# Swapping side chains in a nanobody against yeast AP180A

The target is the ENTH domain of clathrin coat assembly protein AP180A from Saccharomyces cerevisiae.

Target sequence: MTTYFKLVKGATKIKSAPPKQKYLDPILLGTSNEEDFYEIVKGLDSRINDTAWTIVYKSLLVVHLMIREGSKDVALRYYSRNLEFFDIENIRGSNGSASGDMRALDRYDNYLKVRCREFGKIKKDY

Starting nanobody, numbered sequentially along the chain: QVQLVETGGGLVQPGGSLRLSCTASGFTFSDFNMNWVRQAPGKGLEWLSRIGRKGKDTKYADSVKGRFTISRDNAKNTLYLQMNSLQPDDTAVYFCAREGPFNIGDEGSFDSWGQGTQVTVSS

Co-folded model of the target and the binder:
């Protein structure tokens, strides 16, 4: 398990508390290096496919934080070409789709997917 | 290590169909977006189609849209291109290309290529 995979797991623990800065700060710094960023996104690919609501939600939150606070446009450029990340089918198979928590997760997931997709359209029009 | 091997090329009459395959080895195929590119005689490379890692996000060049279909089978480590309504100007060497993991833009950066398979459309 790589250092970044360990950090991503730490940021996406099944606890109700928000991710700790000791995991987030190195992840955000890692967005400035291609190899580090690749390891971060591979870790997130593993975590987003979990069946636990908290893990999936925190995976989306880490992506959101990389968009807002990571190296400029790195996460947006990556996820606009990798929109299938947001196809969170594993959790739906385990938890059903009707719960209020699942609806909130679906809205957040879709918000991030749309934001990344629209970024890709705007960059292409330049 | 990383190998991409294209098969399924050949000689076909105008209006015909071919299905190309690209067998991948030496890497985790399902971790990578994949592309088809061709090179006609005396011309540069032409990007044709892209498919996402899960097989759901597909894109096509205007020149082949509606005639070609990209697909993948991650259990078989294989990428496909179904080519219908072939015309003489589709004659080219067709390449399977692996999209680099750090491709952070609209223009593709391909880090691995196959040897290609010849498709010839001739009456």
């Amino acid at each position: 398990m790589t250092t970044y995979f360990k950090l991503v797991k730490g940021a996406t623990k099944i606890k109700s508390a928000p991710p700790k800065q000791k995991y987030l700060d190195p992840i955000l710094l890692g967005t400035s290096n291609e190899e580090d960023f690749y390891e971060i996104v591979k870790g997130l690919d593993s975590r987003i496919n979990d069946t636990a609501w908290t893990i999936v939600y925190k995976s989306l939150l880490v992506v959101h934080l990389m968009i807002r606070e990571g190296s400029k446009d790195v996460a947006l450029r990556y996820y606009s070409r990798n929109l299938e990340f947001f196809d969170i089918e594993n959790i739906r198979g385990s938890n059903g789709s009707a719960s209020g928590d699942m609806r909130a997760l679906d809205r957040y997931d879709n918000y991030l997917k749309v934001r990344c997709r629209e970024f890709g359209k705007i960059k292409k029009d330049y | 290590q990383v190998q991409l091997v294209e098969t399924g090329g050949g000689l076909v009459q105008p209006g015909g169909s071919l299905r190309l395959s690209c067998t991948a080895s030496g890497f985790t195929f399902s971790d990578f977006n994949m592309n088809w590119v061709r090179q006609a005689p005396g011309k540069g490379l032409e990007w044709l189609s892209r498919i996402g890692r899960k097989g759901k996000d597909t894109k096509y060049a205007d020149s082949v849209k509606g005639r070609f279909t990209i697909s993948r089978d991650n259990a078989k480590n294989t990428l496909y291109l179904q080519m219908n309504s072939l015309q003489p100007d589709d004659t080219a060497v067709y390449f399977c290309a692996r999209e680099g993991p750090f491709n952070i833009g609209d223009e593709g950066s391909f880090d691995s290529w196959g040897q290609g398979t010849q498709v010839t459309v001739s009456s």

Every structure and binding outcome here comes from computation, not experiment.

## Arg53→Met/Lys56→Arg/Ser109→Thr

Problem: The binder's Arg53 and Lys56 form salt bridges with target Asp45 and Glu89, respectively, while its Ser109 has no consistent partner. What does swapping all three do?

Solution: The variant is predicted to be harmless, and the starting design remains the reference, the best so far. Met53 gives up the Asp45 bridge, while Arg56 pairs with both target Asp87 and Glu89. The loss and gain may cancel.

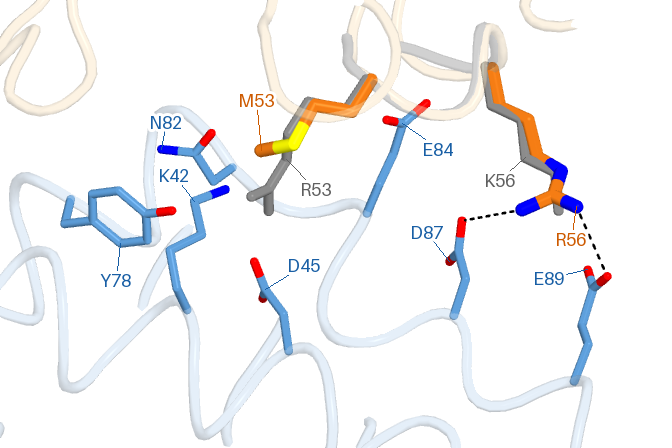
Lys56→Arg and Arg53→Met, with old side chains in gray, new ones in orange, and target residues including Asp45, Asp87 and Glu89 in blue. These views use one predicted model apiece and draw its polar contacts as dashes; the text follows the consensus of the predictions, so the two can differ.

## Asn103→Trp

Problem: Binder Asn103, in CDR3, rests against target Arg81. How does a large aromatic ring fare here?

Solution: Predicted affinity holds steady, and the reference stays. Trp103 lies against target Tyr38 and Tyr78, but binder Pro101 loses Tyr38, so the ring may simply trade one contact for another.

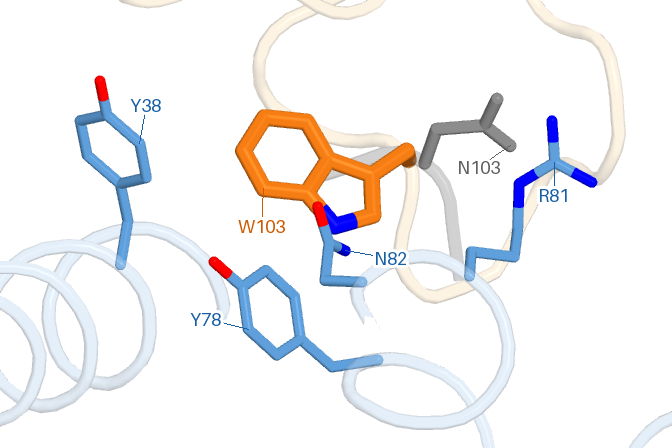
Asn103→Trp beside target Tyr38, Tyr78 and Arg81.

## Gly55→Lys/Asn103→Glu/Asp106→Leu

Problem: The binder's Gly55 grazes target Glu84, its Asn103 leans on target Arg81, and its Asp106 brushes target Arg81 and Lys123. What if all three change charge?

Solution: Predicted affinity falls sharply. No reliable bound arrangement emerges, so contacts cannot tell us which swap is responsible.

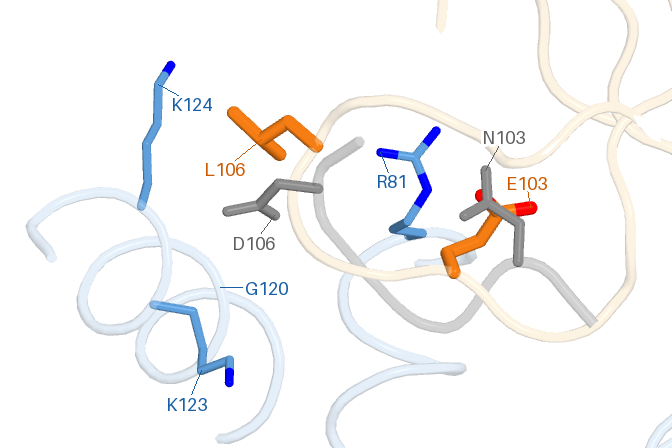
Asp106→Leu and Asn103→Glu with target Arg81 and Lys123.

## Arg50→Glu

Problem: Binder Arg50 lies against target Arg81 and hydrogen-bonds to its backbone, bringing two positive charges close. What happens when the binder's charge is reversed?

Solution: The swap is predicted to be very harmful, leaving the nanobody's placement uncertain. Glutamate is shorter and cannot donate that hydrogen bond, which probably matters more than relieving the repulsion.

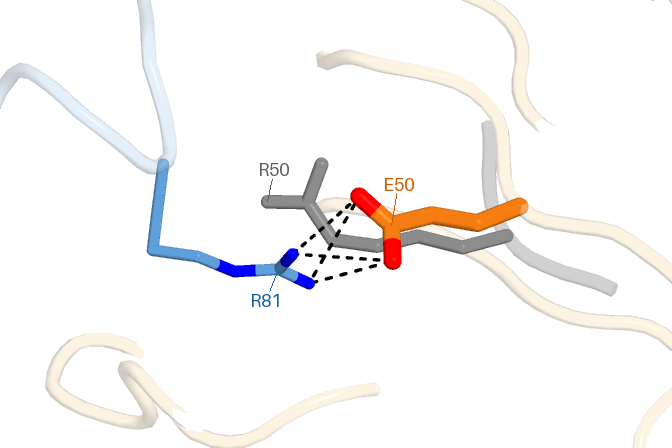
Arg50→Glu next to target Arg81.

## Gly105→Asp

Problem: Binder Gly105 only skims target Arg77 and Arg81. What does an aspartate do here?

Solution: Predicted affinity rises slightly, and this variant becomes the reference. Asp105 makes a backbone hydrogen bond to target Arg81. Its negative charge may suit the nearby arginines, though no salt bridge appears.

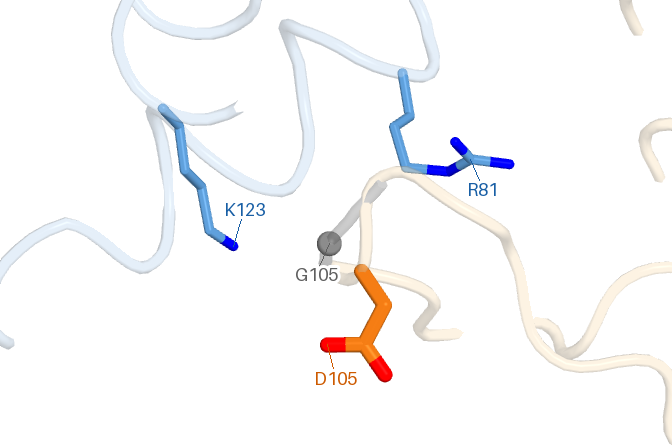
Gly105→Asp with target Arg81 and Lys123.

## Asp31→Gly/Asn103→Ser/Asp105→Gly

Problem: Binder Asp31 forms a salt bridge with target Lys42, while binder Asn103 and Asp105 both meet target Arg81. What comes of shrinking all three?

Solution: This is expected to reduce affinity greatly, and no dependable complex is modelled. Lost contacts and floppier loops could both contribute.

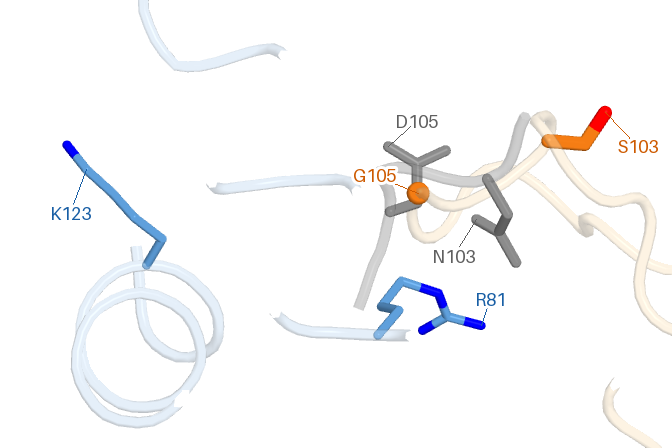
Asn103→Ser and Asp105→Gly with target Arg81 and Lys123.

## Lys56→Arg/Phe102→Asp/Asn103→Glu

Problem: The binder's Lys56 engages target Glu84 and Glu89, its Phe102 sits against target Glu34 and Phe37, and its Asn103 touches target Arg81. How do an arginine and two acids compare?

Solution: Predicted affinity falls steeply, with no trustworthy structure to inspect. Aspartate may be unwelcome beside target Glu34. Both variants carrying Glu103 also fare badly, but neither isolates it.

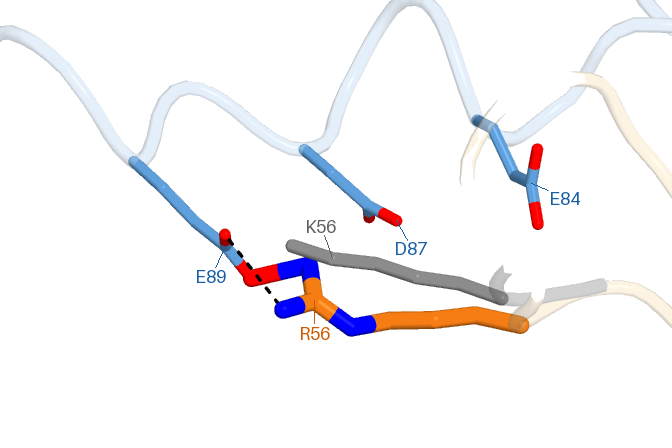
Lys56→Arg with target Glu84, Asp87 and Glu89.

## Asn103→Ser/Asp105→Gly/Ser109→Ile

Problem: Binder Asn103 and Asp105 contact target Arg81, while binder Ser109 has no lasting contact. What if the first two shrink and the third turns hydrophobic?

Solution: The combination is predicted to be harmless, and the reference is unchanged. Ser103 now supplies a backbone hydrogen bond to target Arg81, perhaps replacing the one from Asp105. The same swaps at 103 and 105 accompany Asp31→Gly above, making that swap the likely source of the earlier drop.

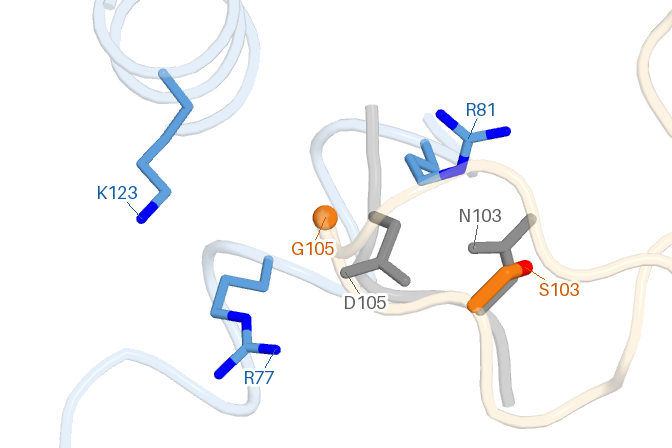
Asn103→Ser and Asp105→Gly with target Arg77, Arg81 and Lys123.

## Asp31→Ile/Asn33→Ser/Pro101→Ile

Problem: The binder's Asp31 pairs with target Lys42, its Asn33 hydrogen-bonds to target Asn82, and its Pro101 rests on target Tyr38. What do two isoleucines and a serine bring?

Solution: They are expected to enhance affinity, and all three enter the reference. The nanobody shifts, with Ser33 still bonded to Asn82. Ile31 nestles against target Tyr38 and Val41 and makes a backbone hydrogen bond to Tyr78, while Ile101 meets target Phe37, Arg77 and Tyr78. Covering this aromatic helical surface with nonpolar side chains plausibly helps, though no single swap can claim the gain.

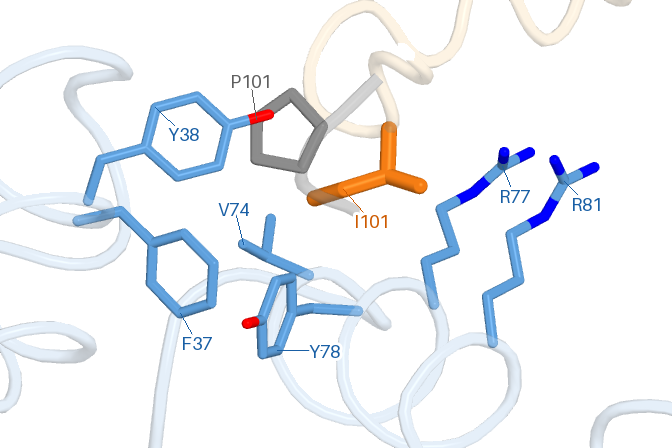
Pro101→Ile near target Phe37, Tyr38, Arg77 and Tyr78, with the old binder laid onto the new pose.

## Arg53→Ile/Lys56→Ser/Gly100→Arg

Problem: Binder Arg53 bridges to target Asp45 and also contacts Tyr78, Asn82 and Glu84. Binder Lys56 pairs with target Asp87 and Glu89, and binder Gly100 grazes target Tyr38. What follows from removing two positive charges in CDR2 and adding one in CDR3?

Solution: Predicted affinity rises greatly, giving a new reference. Ile53 fits against target Asn82, Glu84 and Phe85, Ser56 hydrogen-bonds to Glu84 through both backbone and side chain, and Arg100 finds no regular partner. Snug packing may be worth more here than salt bridges, which must compete with water.

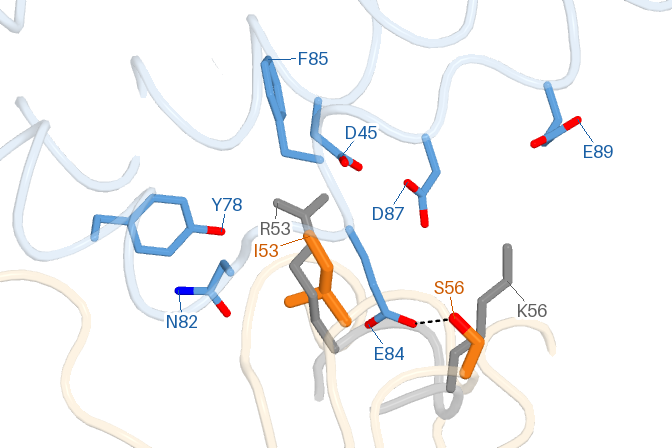
Arg53→Ile and Lys56→Ser with target Asp45, Asn82, Glu84, Phe85 and Asp87.

## Ser33→Asn/Ser56→Arg/Asn103→Ser

Problem: Binder Ser33, Ser56 and Asn103 hydrogen-bond to target Asn82, Glu84 and Arg77, respectively. How does a different polar trio do?

Solution: It is predicted to be harmful. Binder Asn33 adds a bond to the backbone of target Arg81, and Arg56 trades a side-chain bond to target Glu84 for a bridge to Asp87. Meanwhile, binder Gly55 loses its bond to Glu84 and binder Glu99 its bridge to Arg81. Those losses may outweigh the additions.

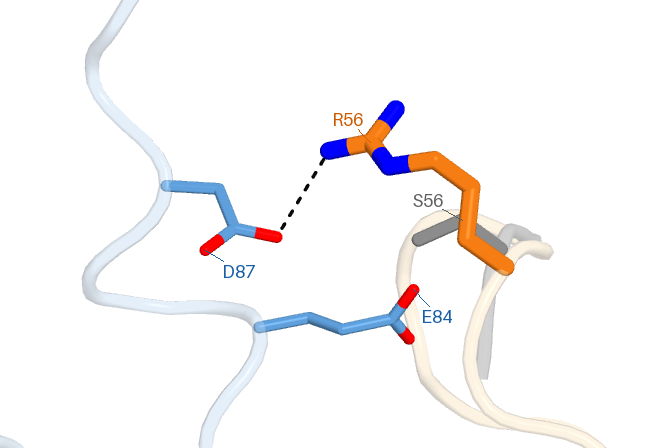
Ser56→Arg beside target Glu84 and Asp87.

## Ser33→Tyr/Gly52→Tyr/Asp57→Asn

Problem: Binder Ser33 bonds to target Asn82, while target Glu84 is brushed by binder Gly52 and held by binder Asp57. What is the effect of two tyrosines and an amide?

Solution: Predicted affinity falls a long way, and the nanobody finds no convincing position. Large rings in place of small residues may crowd the interface, but the cause is unresolved.

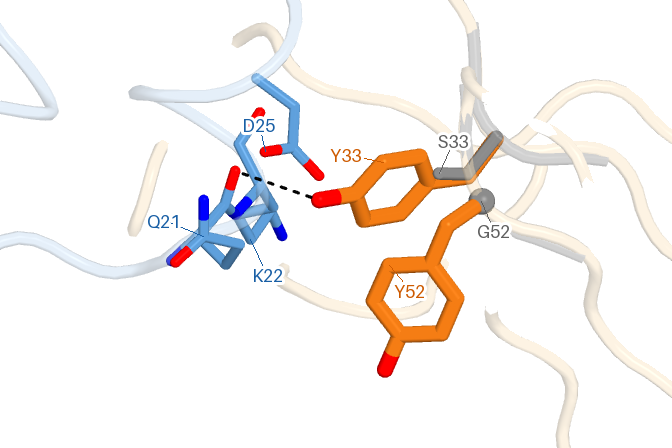
Ser33→Tyr and Gly52→Tyr with target Gln21, Lys22 and Asp25, the old binder laid onto the new pose.

## Ile31→Gly/Ile101→Arg/Asn103→Gly

Problem: Binder Ile31 covers target Tyr38, Val41, Lys42 and Asp45. Binder Ile101 touches target Tyr38 and Tyr78, and binder Asn103 bonds to target Arg77. What happens with two glycines and an arginine?

Solution: The variant is expected to reduce affinity severely, and its bound structure is uncertain. Stripping nonpolar cover from the target's tyrosines is a reasonable explanation, although the swaps cannot be separated.

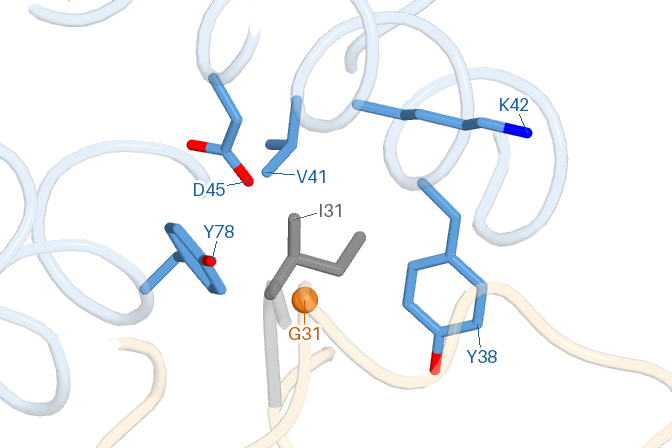
Ile31→Gly with target Tyr38, Val41, Lys42 and Asp45.

## Phe102→Ser

Problem: Binder Phe102 spreads across the target's Ser32, Asn33, Glu34, Phe37 and Val74. How much does its ring matter?

Solution: Removing it is predicted to be harmless, though the reference keeps Phe102. Ser102 touches only target Glu34, which gains a salt bridge from binder Arg100. Either that compensates, or the ring contributes less than its contacts suggest.

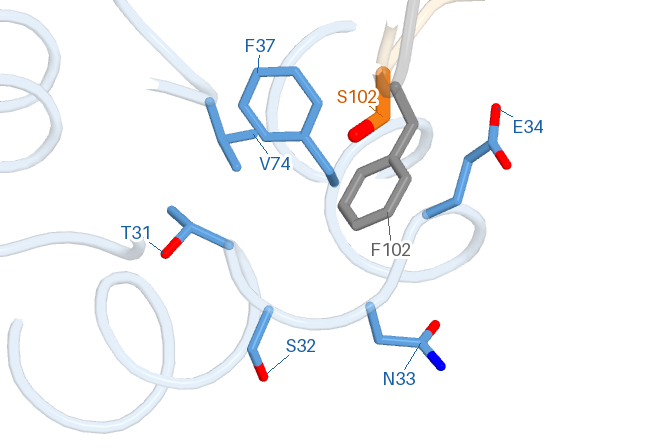
Phe102→Ser with target Ser32, Asn33, Glu34, Phe37 and Val74.

## Ile53→Arg

Problem: Binder Ile53 lies against target Asn82, Glu84 and Phe85. What does restoring arginine alone do?

Solution: Predicted affinity falls sharply. Arg53 regains the bridge to target Asp45 but no longer packs against Glu84 or Phe85. This isolates Ile53 as important in this reference, probably for its compact, nonpolar fit. The earlier Met53 shows no such packing, so being hydrophobic may not be enough.

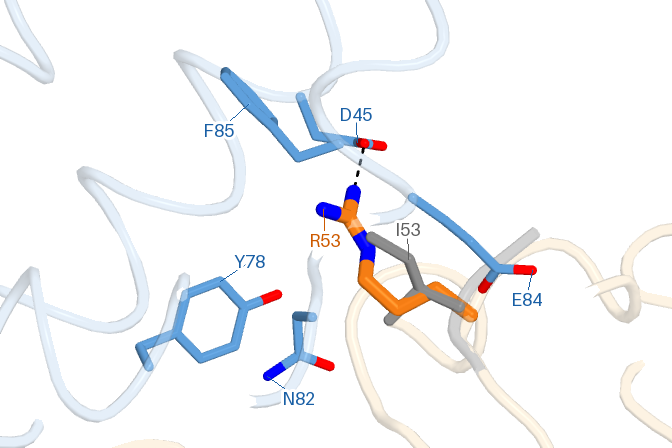
Ile53→Arg with target Asp45, Asn82, Glu84 and Phe85.

## Gly52→Ser/Phe102→Arg/Ile104→Asp

Problem: The binder's Gly52 skims target Glu84, its Phe102 covers the patch around target Glu34, and its Ile104 makes a backbone hydrogen bond to target Arg77. How do three polar replacements fare?

Solution: Together they are expected to reduce affinity. Ser52 bonds to Glu84, and Arg102 keeps the patch while bonding to the backbone of target Thr31 and Ser32. Asp104, however, loses the Arg77 bond, and binder Ile53 loses its packing against Glu84. These disruptions may cost more than the new bonds return.

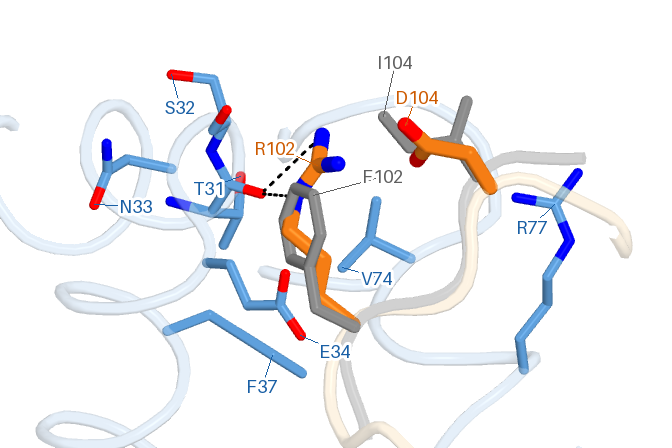
Phe102→Arg and Ile104→Asp with target Thr31, Ser32, Glu34 and Arg77.

## Asp57→Arg

Problem: Binder Asp57 rests on target Glu84 and makes a backbone hydrogen bond to it. What does reversing its charge do?

Solution: Predicted affinity is about the same, and the reference stands. Arg57 keeps both contacts, suggesting that they do not depend on charge. Its closeness to the target's positive Lys113 and Arg117 carries no evident net cost.

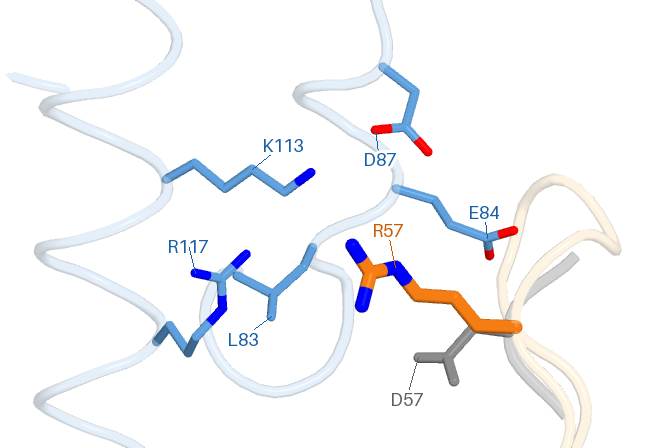
Asp57→Arg with target Glu84, Lys113 and Arg117.

## What this target wants from a binder

The best design carries Asp31→Ile/Asn33→Ser/Arg53→Ile/Lys56→Ser/Gly100→Arg/Pro101→Ile/Gly105→Asp. Its predicted affinity is far above the start's, and its interface is modelled with confidence.

Final sequence: QVQLVETGGGLVQPGGSLRLSCTASGFTFSIFSMNWVRQAPGKGLEWLSRIGIKGSDTKYADSVKGRFTISRDNAKNTLYLQMNSLQPDDTAVYFCARERIFNIDDEGSFDSWGQGTQVTVSS

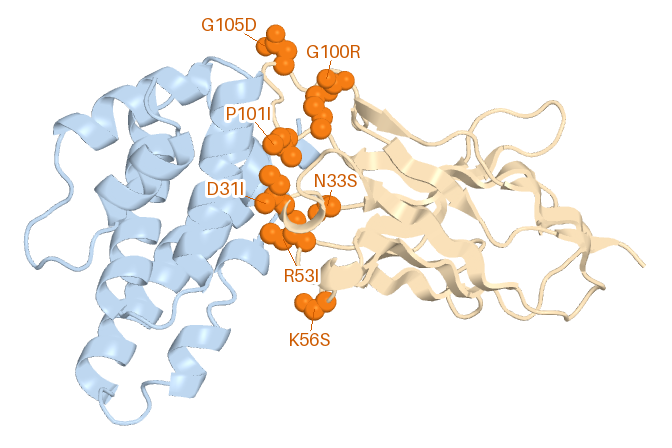
The final complex, with the target in pale blue, the binder in pale orange, and side chains that differ from the start as orange spheres.

The predictions favor branched, nonpolar side chains on two target patches: binder Ile53 against target Asn82, Glu84 and Phe85, and binder Ile31 and Ile101 over target Tyr38 and Tyr78. Only position 53 is tested alone, so its case is the firmest.

Around these, they favor hydrogen bonds. Binder Arg50 reaches the backbone of target Arg81, small serines at binder 33 and 56 meet target Asn82 and Glu84, and the backbone of binder residues 53 to 57 holds Glu84. Aspartate at binder 105 is predicted to be slightly helpful.

Binder positions 57, 102 and 103 tolerate some substitutions. The predictions argue against Glu50 and against restoring Arg53 and, less certainly because the swaps come in groups, against Gly31, tyrosines at 33 and 52, and acids at 102 to 104. Above all, they favor keeping close packing and backbone hydrogen bonds over trading them for another salt bridge.